The starting design is an antibody Fv set against an acyl carrier protein from Mollicutes, with VH facing a lysine-rich patch and VL facing mostly acidic residues.

Target: MDYTDQIIKELKKQGVKGNLTSNTNLKEVGLDSLDLMDMVVKLEDKFNIMVPDEELENIKTIGDLDKLIIKLKG

Starting design: VH: QVQLQQSGAELARPGASVKLSCKASGYTFTDYYMNWVKQRTGQGLEWIGEIDPEDGITYYNEKFKGKATLTADKSSSTAYMQLSSLTSEDSAVYFCTRGNDLGDSPDVGKQYWGQGTLVTVSA VL: QAVVTQESALTTSPGETVTLTCRSSTGIDIGDARVNWVQEKPDHLFTGLIGGTSNRAPGVPARFSGSLIGDKAALTITGAQTEDEAIYFCALTHRGIRVFGGGTKLTVL

Folding the sequences together gives this model.
């Protein structure tokens, strides 16, 4: 299952603009690690998952986050 | 010309419930979180929680869980907050507010506030 | 539980530089949070000034700036004006939770 569209919708609700794709680098659109942590709290509830903090350290792109959500959903 | 129009003042007895509304216009209602904020007279602001109008999923300040219930109606672009089991501590002005909190977007920091709804709880 | 502390009141004069501060309790390091600053004028007129700790909202005069100074978030007004007399709130967002400070009443004499 592909969660890229839902991630993009959440990013836009957080104020991120532009043409977002799975290859989009989160830092390059203005999200740092603190912003990622805030967004993940909302994604955890929306997807009914729990994201360990150590998994966030390797997230660079929207596609990385999609793969992590897929992994955690099983 | 984003506008948030809140419902009128409420006078209630302890133990009752009230439901406040916030009608949004001038933007796509489902694209933004709607927040609710409490301000008691002569005191600061307290964040109550927020709702994503697209899917109805809510996030609450722990202090307000069981007190406040947030809902949204996409067809009328209206957010609601119900306050239950009212006490004198619930007497306050309540605001709905829309804002963008993250990123380097030109809209970071821009906030839109309703005019406030006064709730008075008296015995 | 995080508590956000602001000066209760400050007085300045037109043309002066004044700095309002916002400090978190020991639950949250201010550097680990995003700080918004909001101005309230009479009849509940709220205006967002600063988002993301340092980003000035569109239309906000350049005399307003946000920063971190040591363990505090700061709102600096460089060259205060009489219309800046208002109540100023900071709000911290950390892991999706928002906490407002008590507000600082700024008087410009």
């Amino acid at each position: 299952m592909d969660y890229t569209d839902q991630i993009i919708k959440e990013l836009k609700k957080q104020g991120v603009k532009g043409n977002l794709t799975s290859n989009t680098n989160l830092k390059e659109v203005g999200l740092d690690s603190l912003d990622l942590m805030d967004m993940v709290v909302k994604l955890e509830d929306k997807f009914n998952i729990m994201v360990p903090d150590e998994e966030l350290e390797n997230i660079k792109t929207i596609g990385d986050l999609d793969k992590l959500i897929i992994k955690l959903k099983g | 010309q984003v506008q948030l129009q809140q419902s009128g003042a409420e006078l209630a007895r302890p133990g009752a419930s009230v439901k406040l509304s916030c009608k949004a216009s001038g933007y796509t209602f489902t694209d933004y979180y709607m927040n609710w904020v409490k301000q008691r007279t002569g005191q600061g602001l307290e964040w109550i929680g927020e709702i994503d109008p697209e899917d109805g999923i809510t996030y609450y300040n722990e202090k307000f869980k069981g007190k406040a219930t947030l809902t949204a109606d996409k067809s009328s672009s209206t957010a609601y907050m119900q306050l239950s089991s009212l006490t004198s501590e619930d007497s306050a002005v309540y605001f709905c507010t829309r804002g963008n909190d993250l990123g380097d977007s030109p809209d970071v920091g821009k906030q839109y506030w309703g005019q406030g709804t006064l709730v008075t709880v008296s015995a | 539980q995080a508590v956000v502390t602001q000066e209760s009141a400050l007085t300045t004069s037109p043309g002066e530089t004044v700095t309002l501060t916002c400090r978190s309790s020991t639950g949250i390091d201010i550097g680990d949070a995003r700080v918004n600053w909001v101005q309230e004028k009479p009849d509940h007129l709220f205006t967002g000034l600063i988002g993301g700790t340092s980003n000035r909202a569109p239309g906000v005069p350049a005399r307003f700036s946000g920063s971190l100074i040591g363990d505090k978030a700061a709102l600096t007004i460089t060259g205060a004006q009489t219309e800046d007399e208002a109540i100023y709130f900071c709000a911290l967002t950390h892991r999706g939770i928002r906490v407002f400070g008590g507000g600082t009443k700024l008087t410009v004499l």

Residues are numbered sequentially along each chain, not by an antibody convention. Every structure and outcome here is a model's prediction, untested by experiment.

In CDR-H2, VH E50, D52, E54 and D55 form salt bridges with the target's helical lysines K9, K13, K42 and K46. VH Y33 lies among target E10, K13 and K42, while CDR-H3 runs past target Q14, K17 and L31. VL R34 pairs with target D32 and D35, and the backbone of CDR-L3 hydrogen-bonds to target D38.

The first round makes the replacement VH D52T in CDR-H2, and predicted affinity is much lower. The aspartate bridges target K13 and K46, despite sitting near the negative charge of E10. With threonine, the complex cannot be modelled reliably, so there are no new contacts to read. Losing a negative charge between lysines is the likely cause. The starting design remains the current lead.

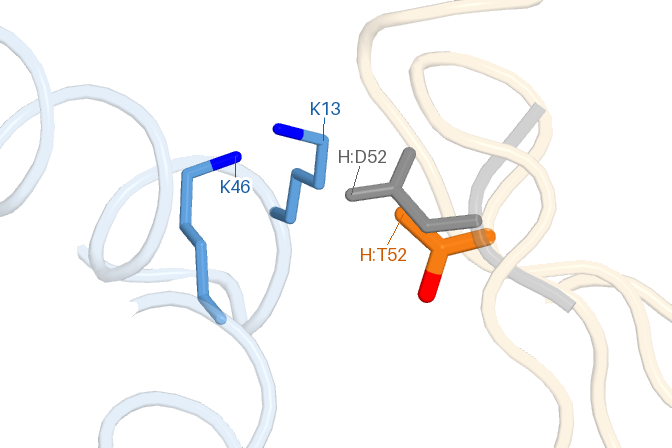
VH D52T beside target K13 and K46, with the old side chain gray, the new one orange and target residues blue. The close-ups each come from a single predicted structure, whose polar contacts are dashed; the text follows the consensus of the predictions, so the two can differ.

VL T93R, in CDR-L3, gives higher predicted affinity. Threonine only grazes target D38, whereas arginine lies against it and forms a salt bridge. A longer, positive side chain appears to supply the partner that this carboxylate can use. The replacement enters the current lead.

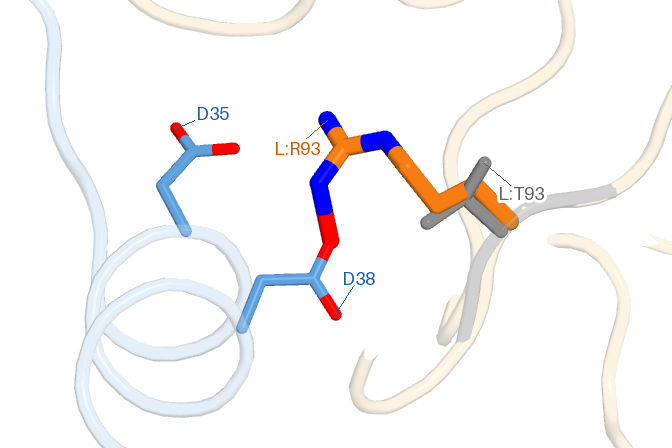
VL T93R with target D35 and D38.

With VH N100Y in CDR-H3, predicted affinity is essentially unchanged. In the current lead, asparagine has only faint contact with target K13, Q14 and G15, and tyrosine merely brushes Q14. The ring adds bulk without finding a surface to cover, and N100 stays.

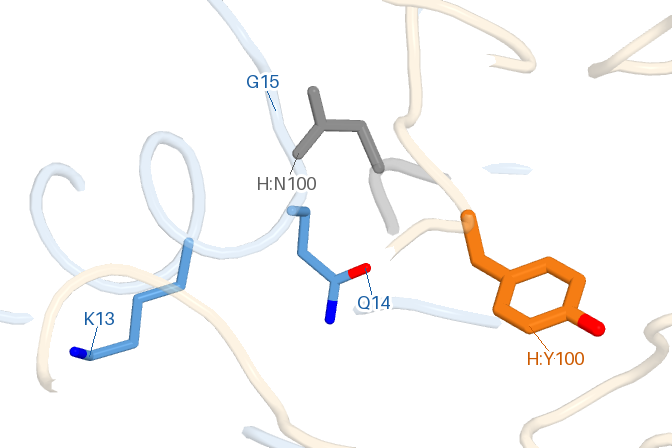
VH N100Y near target K13, Q14 and G15.

The next round tries VH I57Y in CDR-H2, and predicted affinity is higher. Isoleucine rests against target K46. Tyrosine preserves that contact and adds hydrogen bonds to the side chain and backbone of target D45. A ring with a polar tip plausibly suits a spot where a lysine's hydrocarbon stem adjoins a carboxylate. Nearby, VH D52 loses its bridge to K46 but also its unfavorable approach to target E10, and VH L102 loses a backbone hydrogen bond to target Q14. Y57 is carried forward.

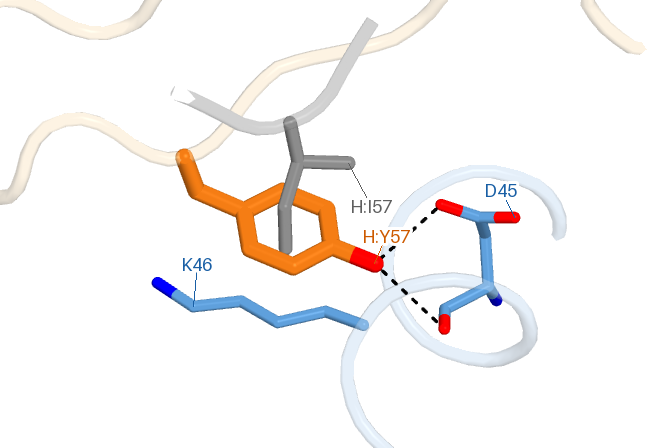
VH I57Y with target D45 and K46.

Predicted affinity is lower for VL R34L in CDR-L1. Both side chains touch target L34, but only arginine forms salt bridges with the flanking D32 and D35. Hydrophobic contact alone seems a poor substitute at so acidic a site, and the current lead keeps its arginine.

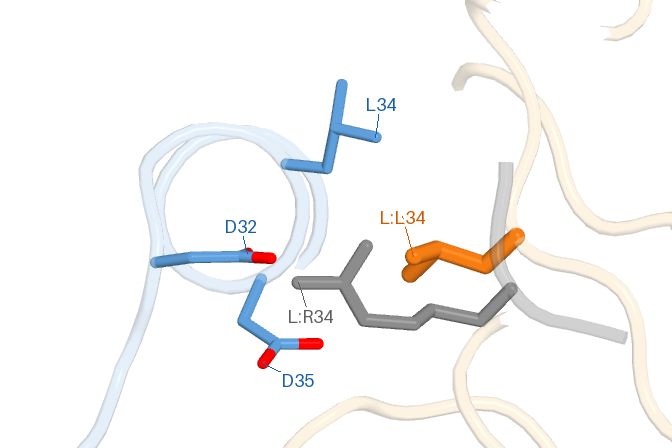
VL R34L with target D32, L34 and D35.

VL R95L, in CDR-L3, leaves predicted affinity about where it was. Arginine contacts target M37, bridges to D53 and hydrogen-bonds to D38 through its own backbone. Leucine gives up the polar contacts and settles against target M37 and V41. The exchange may be an even one, or this side chain may simply contribute little. It is not adopted.

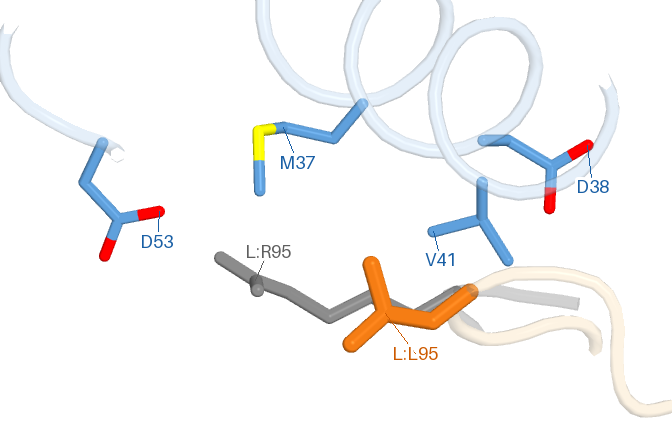
VL R95L among target M37, D38, V41 and D53.

For VL G31S in CDR-L1, predicted affinity holds steady. Glycine and serine alike sit at the fringe of the interface, hardly reaching target L34. The added hydroxyl finds no partner on the target, so glycine remains.

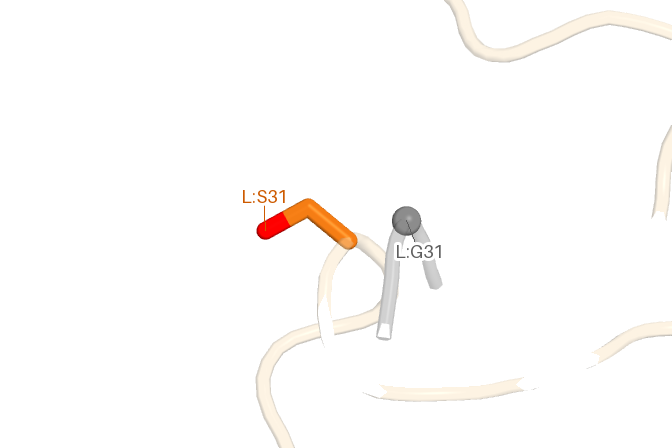
A close view of VL G31S.

VL G96Y, back in CDR-L3, yields higher predicted affinity. Glycine makes only glancing contact with target D38 and V41. Tyrosine covers V41 and K42 and hydrogen-bonds to D45, while its backbone bonds to D38. The ring probably fills unused space along this helix, with the hydroxyl placed at the acidic end. Next door, VL R95 trades its bridge to target D53 for contact with V41. This design becomes the current lead.

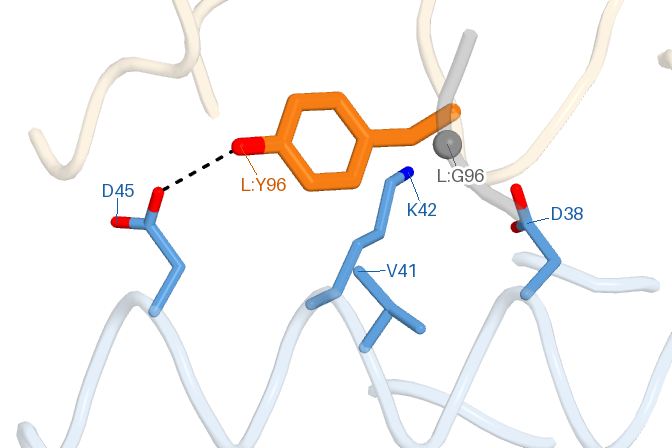
VL G96Y with target D38, V41, K42 and D45.

Predicted affinity shows no real change with VH L102W in CDR-H3. Tryptophan lies against target Q14 and D35, just as leucine does, and elsewhere VH Y33 gains contact with target K42. The larger ring engages no new partner, which may explain why it brings no benefit. Leucine is retained.

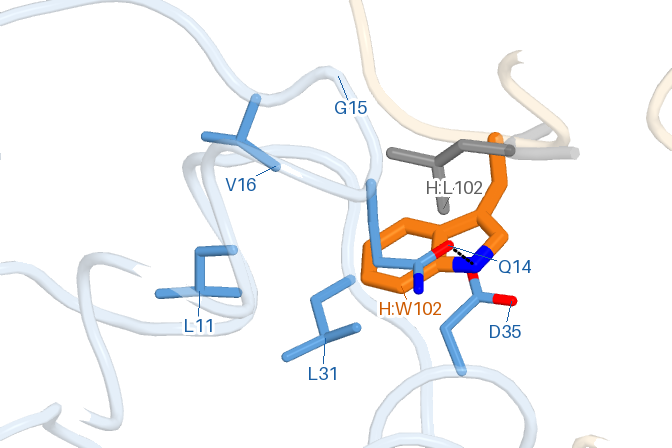
VH L102W with target Q14, L31, D35 and neighboring residues.

The following round combines VH E54D/D104R, and predicted affinity is higher. In CDR-H2, E54 has little contact with target K9 in the current lead, whereas the shorter aspartate sits against it in a salt bridge. In CDR-H3, D104 has no consistent partner. Arginine reaches target L31, bridges to D35 and hydrogen-bonds to the backbone of G30, while VH L102 loses contact with D35.

Each replacement puts a charge against its opposite, and D104R also removes an acid from an acidic neighborhood. Because they arrive together, the gain cannot be assigned to either. Both join the current lead.

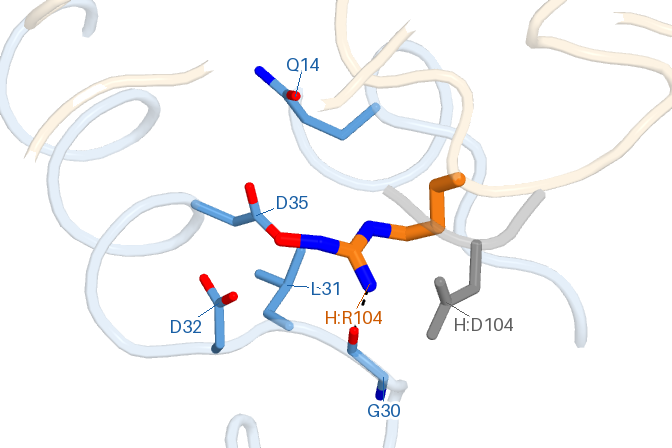
VH D104R with target G30, L31, D32 and D35.

VH E50D shortens another CDR-H2 acid, and predicted affinity is lower. Glutamate bridges to target K42, but aspartate keeps no lasting contact with the target. The surroundings adjust: VH Y59 lets go of K42, while VH Y33 and Y57 make new contacts with it. The charge is the same, so reach is the likely issue, and being one methylene shorter seems enough to break the pair. E50 stays.

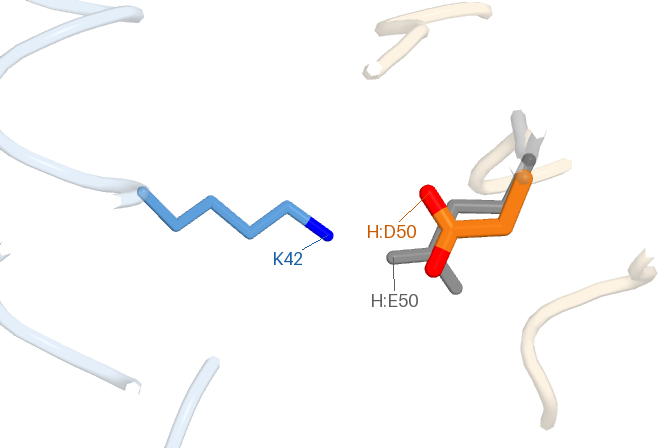
VH E50D and target K42.

With VH Y33L in CDR-H1, predicted affinity is far lower. Tyrosine hydrogen-bonds to target E10 and lies against E10, K13 and K42. Leucine retains only K13, and farther away VH R104 loses its hold on target L31 and D35. A smaller side chain without a hydroxyl apparently cannot span these residues. The current lead is unchanged.

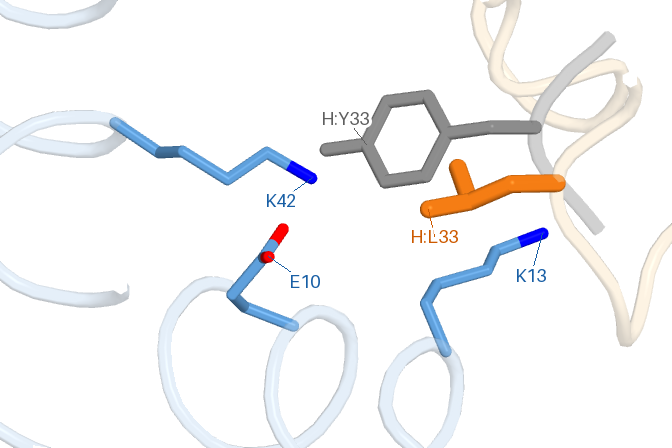
VH Y33L among target E10, K13 and K42.

The pair VH Y33E/VL G31N gives lower predicted affinity. Glutamate forms salt bridges with target K13 and K42, but it sacrifices the ring and faces target E10 with a repelling charge where there was a hydrogen bond. VH T30, D52 and D54 also lose contacts with target K13 or K9. VL N31, like glycine, only skims target L34. The contacts point toward VH position 33, though this round cannot separate the replacements. Neither is kept.

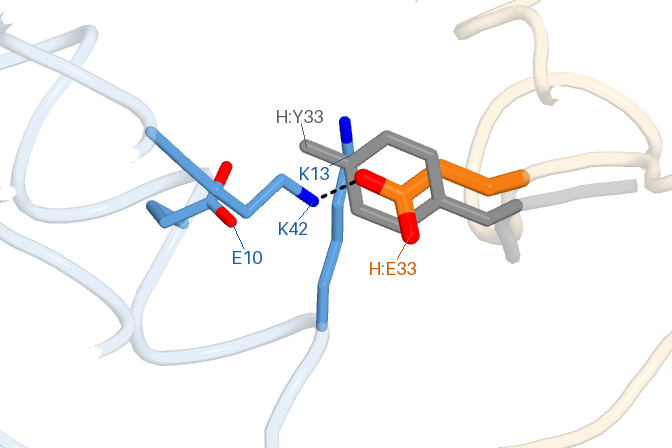
VH Y33E with target E10, K13 and K42.

Predicted affinity is much lower for VH D55L/Y57S, both in CDR-H2. Leucine still touches target K46 but cannot make the aspartate's salt bridges to K9 and K46. Serine loses the tyrosine's hydrogen bonds to target D45 and scarcely reaches K46. VH D52 switches from target K9 to K46, which brings it near E10 again. Either replacement could account for much of the loss, and both are set aside.

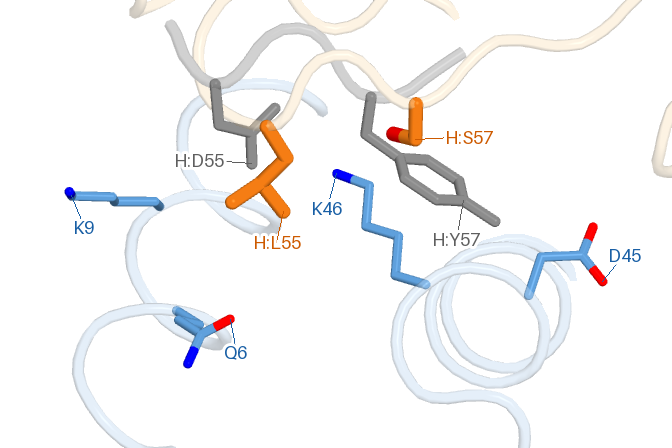
VH D55L/Y57S with target Q6, K9, D45 and K46.

VH L102F, in CDR-H3, leaves predicted affinity roughly level. Leucine now makes only light contact with target Q14 and D35, while phenylalanine presses against them and against D38. Meanwhile, VH R104 loses its contacts with target L31 and D35, salt bridge included. The neighbors may be competing for the same surface, so that one gains what the other loses. L102 remains.

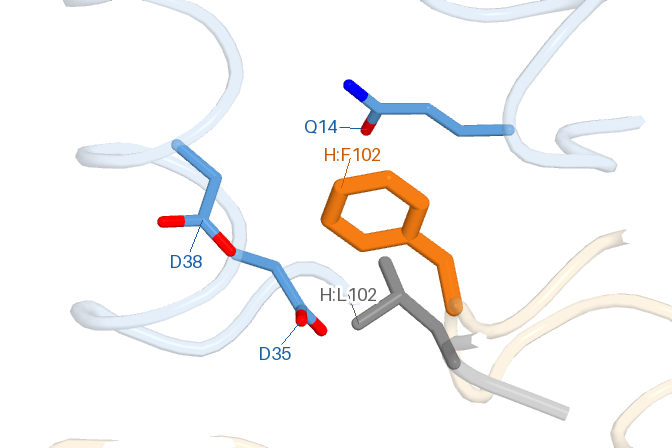
VH L102F with target Q14, D35 and D38.

On its own, VH Y57N gives far lower predicted affinity. Asparagine keeps contact with target K46 but makes none of the tyrosine's hydrogen bonds to D45. VH R104 again lets go of target L31 and D35, and VH L102 touches D35 instead. Isoleucine, serine and asparagine all fail to bond to D45, which suggests that this position needs tyrosine's length as well as a polar group. Y57 is retained.

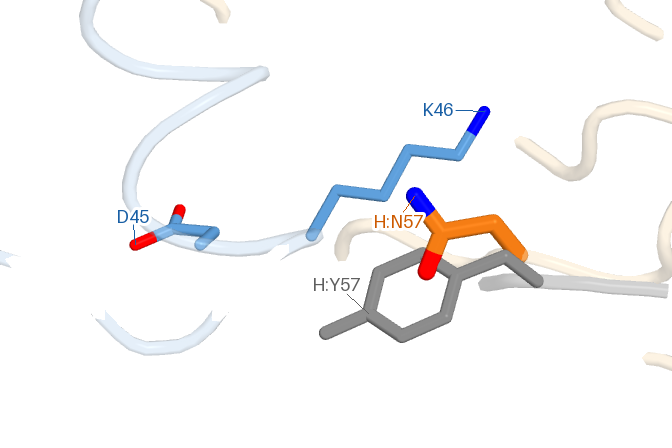
VH Y57N with target D45 and K46.

Predicted affinity stays about the same with VL R95G. Arginine's contacts with target M37 and V41 disappear, leaving a backbone hydrogen bond to D38. Among other shifts, VL R93 loses its bridge to target D38, while VL R98 is no longer close to the positive target K42. Since arginine, leucine and glycine fare alike, the side chain at VL 95 probably matters little. The current lead stands.

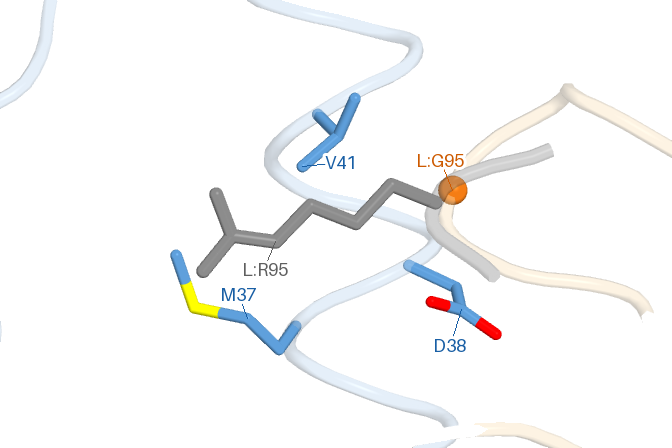
VL R95G near target M37, D38 and V41.

VH Y33E, this time alone, results in much lower predicted affinity. Glutamate again bridges target K13 and K42 while crowding the acidic E10, and the contacts of VH T30 with K13 and VH D54 with K9 are lost. New salt bridges evidently do not make up for the tyrosine. Since neutral leucine also fares badly, the missing ring and hydroxyl probably matter apart from any repulsion. The contacts do not explain why the loss is milder alongside VL G31N. Y33 stays.

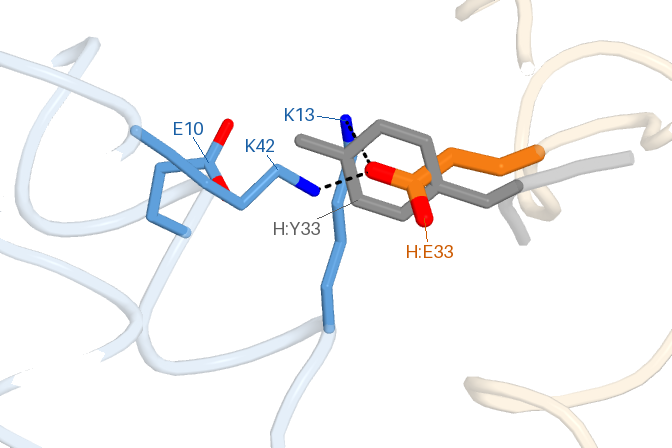
VH Y33E beside target E10, K13 and K42.

The best design overall carries VH E54D/I57Y/D104R and VL T93R/G96Y. Its interface is modelled with confidence, and its predicted affinity is far higher than that of the starting design.

Final design: VH: QVQLQQSGAELARPGASVKLSCKASGYTFTDYYMNWVKQRTGQGLEWIGEIDPDDGYTYYNEKFKGKATLTADKSSSTAYMQLSSLTSEDSAVYFCTRGNDLGRSPDVGKQYWGQGTLVTVSA VL: QAVVTQESALTTSPGETVTLTCRSSTGIDIGDARVNWVQEKPDHLFTGLIGGTSNRAPGVPARFSGSLIGDKAALTITGAQTEDEAIYFCALRHRYIRVFGGGTKLTVL

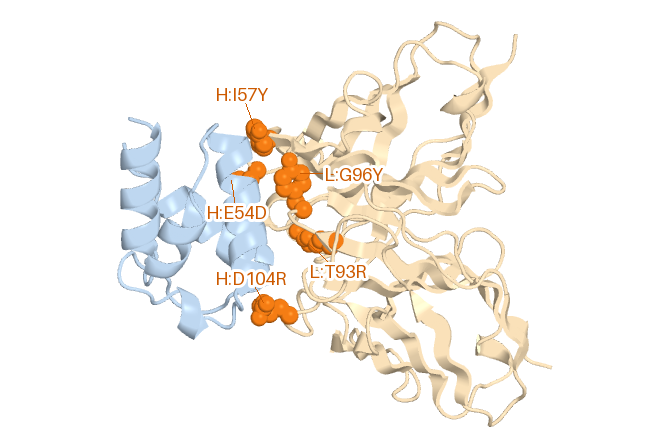
The whole final complex, with the target pale blue, the binder pale orange and side chains that differ from the start as orange spheres.

For this target, the predictions favor acids facing the lysine patch and arginines facing the acidic one. VH E50 needs its full length to reach target K42, and VH D52 serves target K9 and K13 better than threonine does. VH D54 and D55 complete that cluster, though neither is tested alone. Across the interface, VL R34 meets target D32 and D35, and VL R93 meets D38. VH R104 adds a bridge to target D35, but this contact is easily lost and its separate value is uncertain.

Where charged groups mix with hydrocarbon surface, the predictions favor tyrosine: VH Y33 among target E10, K13 and K42, VH Y57 at target D45 and K46, and VL Y96 along target V41, K42 and D45. The changes to avoid are shrinking the tyrosines at VH 33 and 57, placing an acid at VH 33 beside target E10, shortening VH E50, and removing the charge from VH D52 or VL R34. VH 100 and 102 and VL 31 and 95 tolerate the single replacements tried, but none of those brings a predicted gain.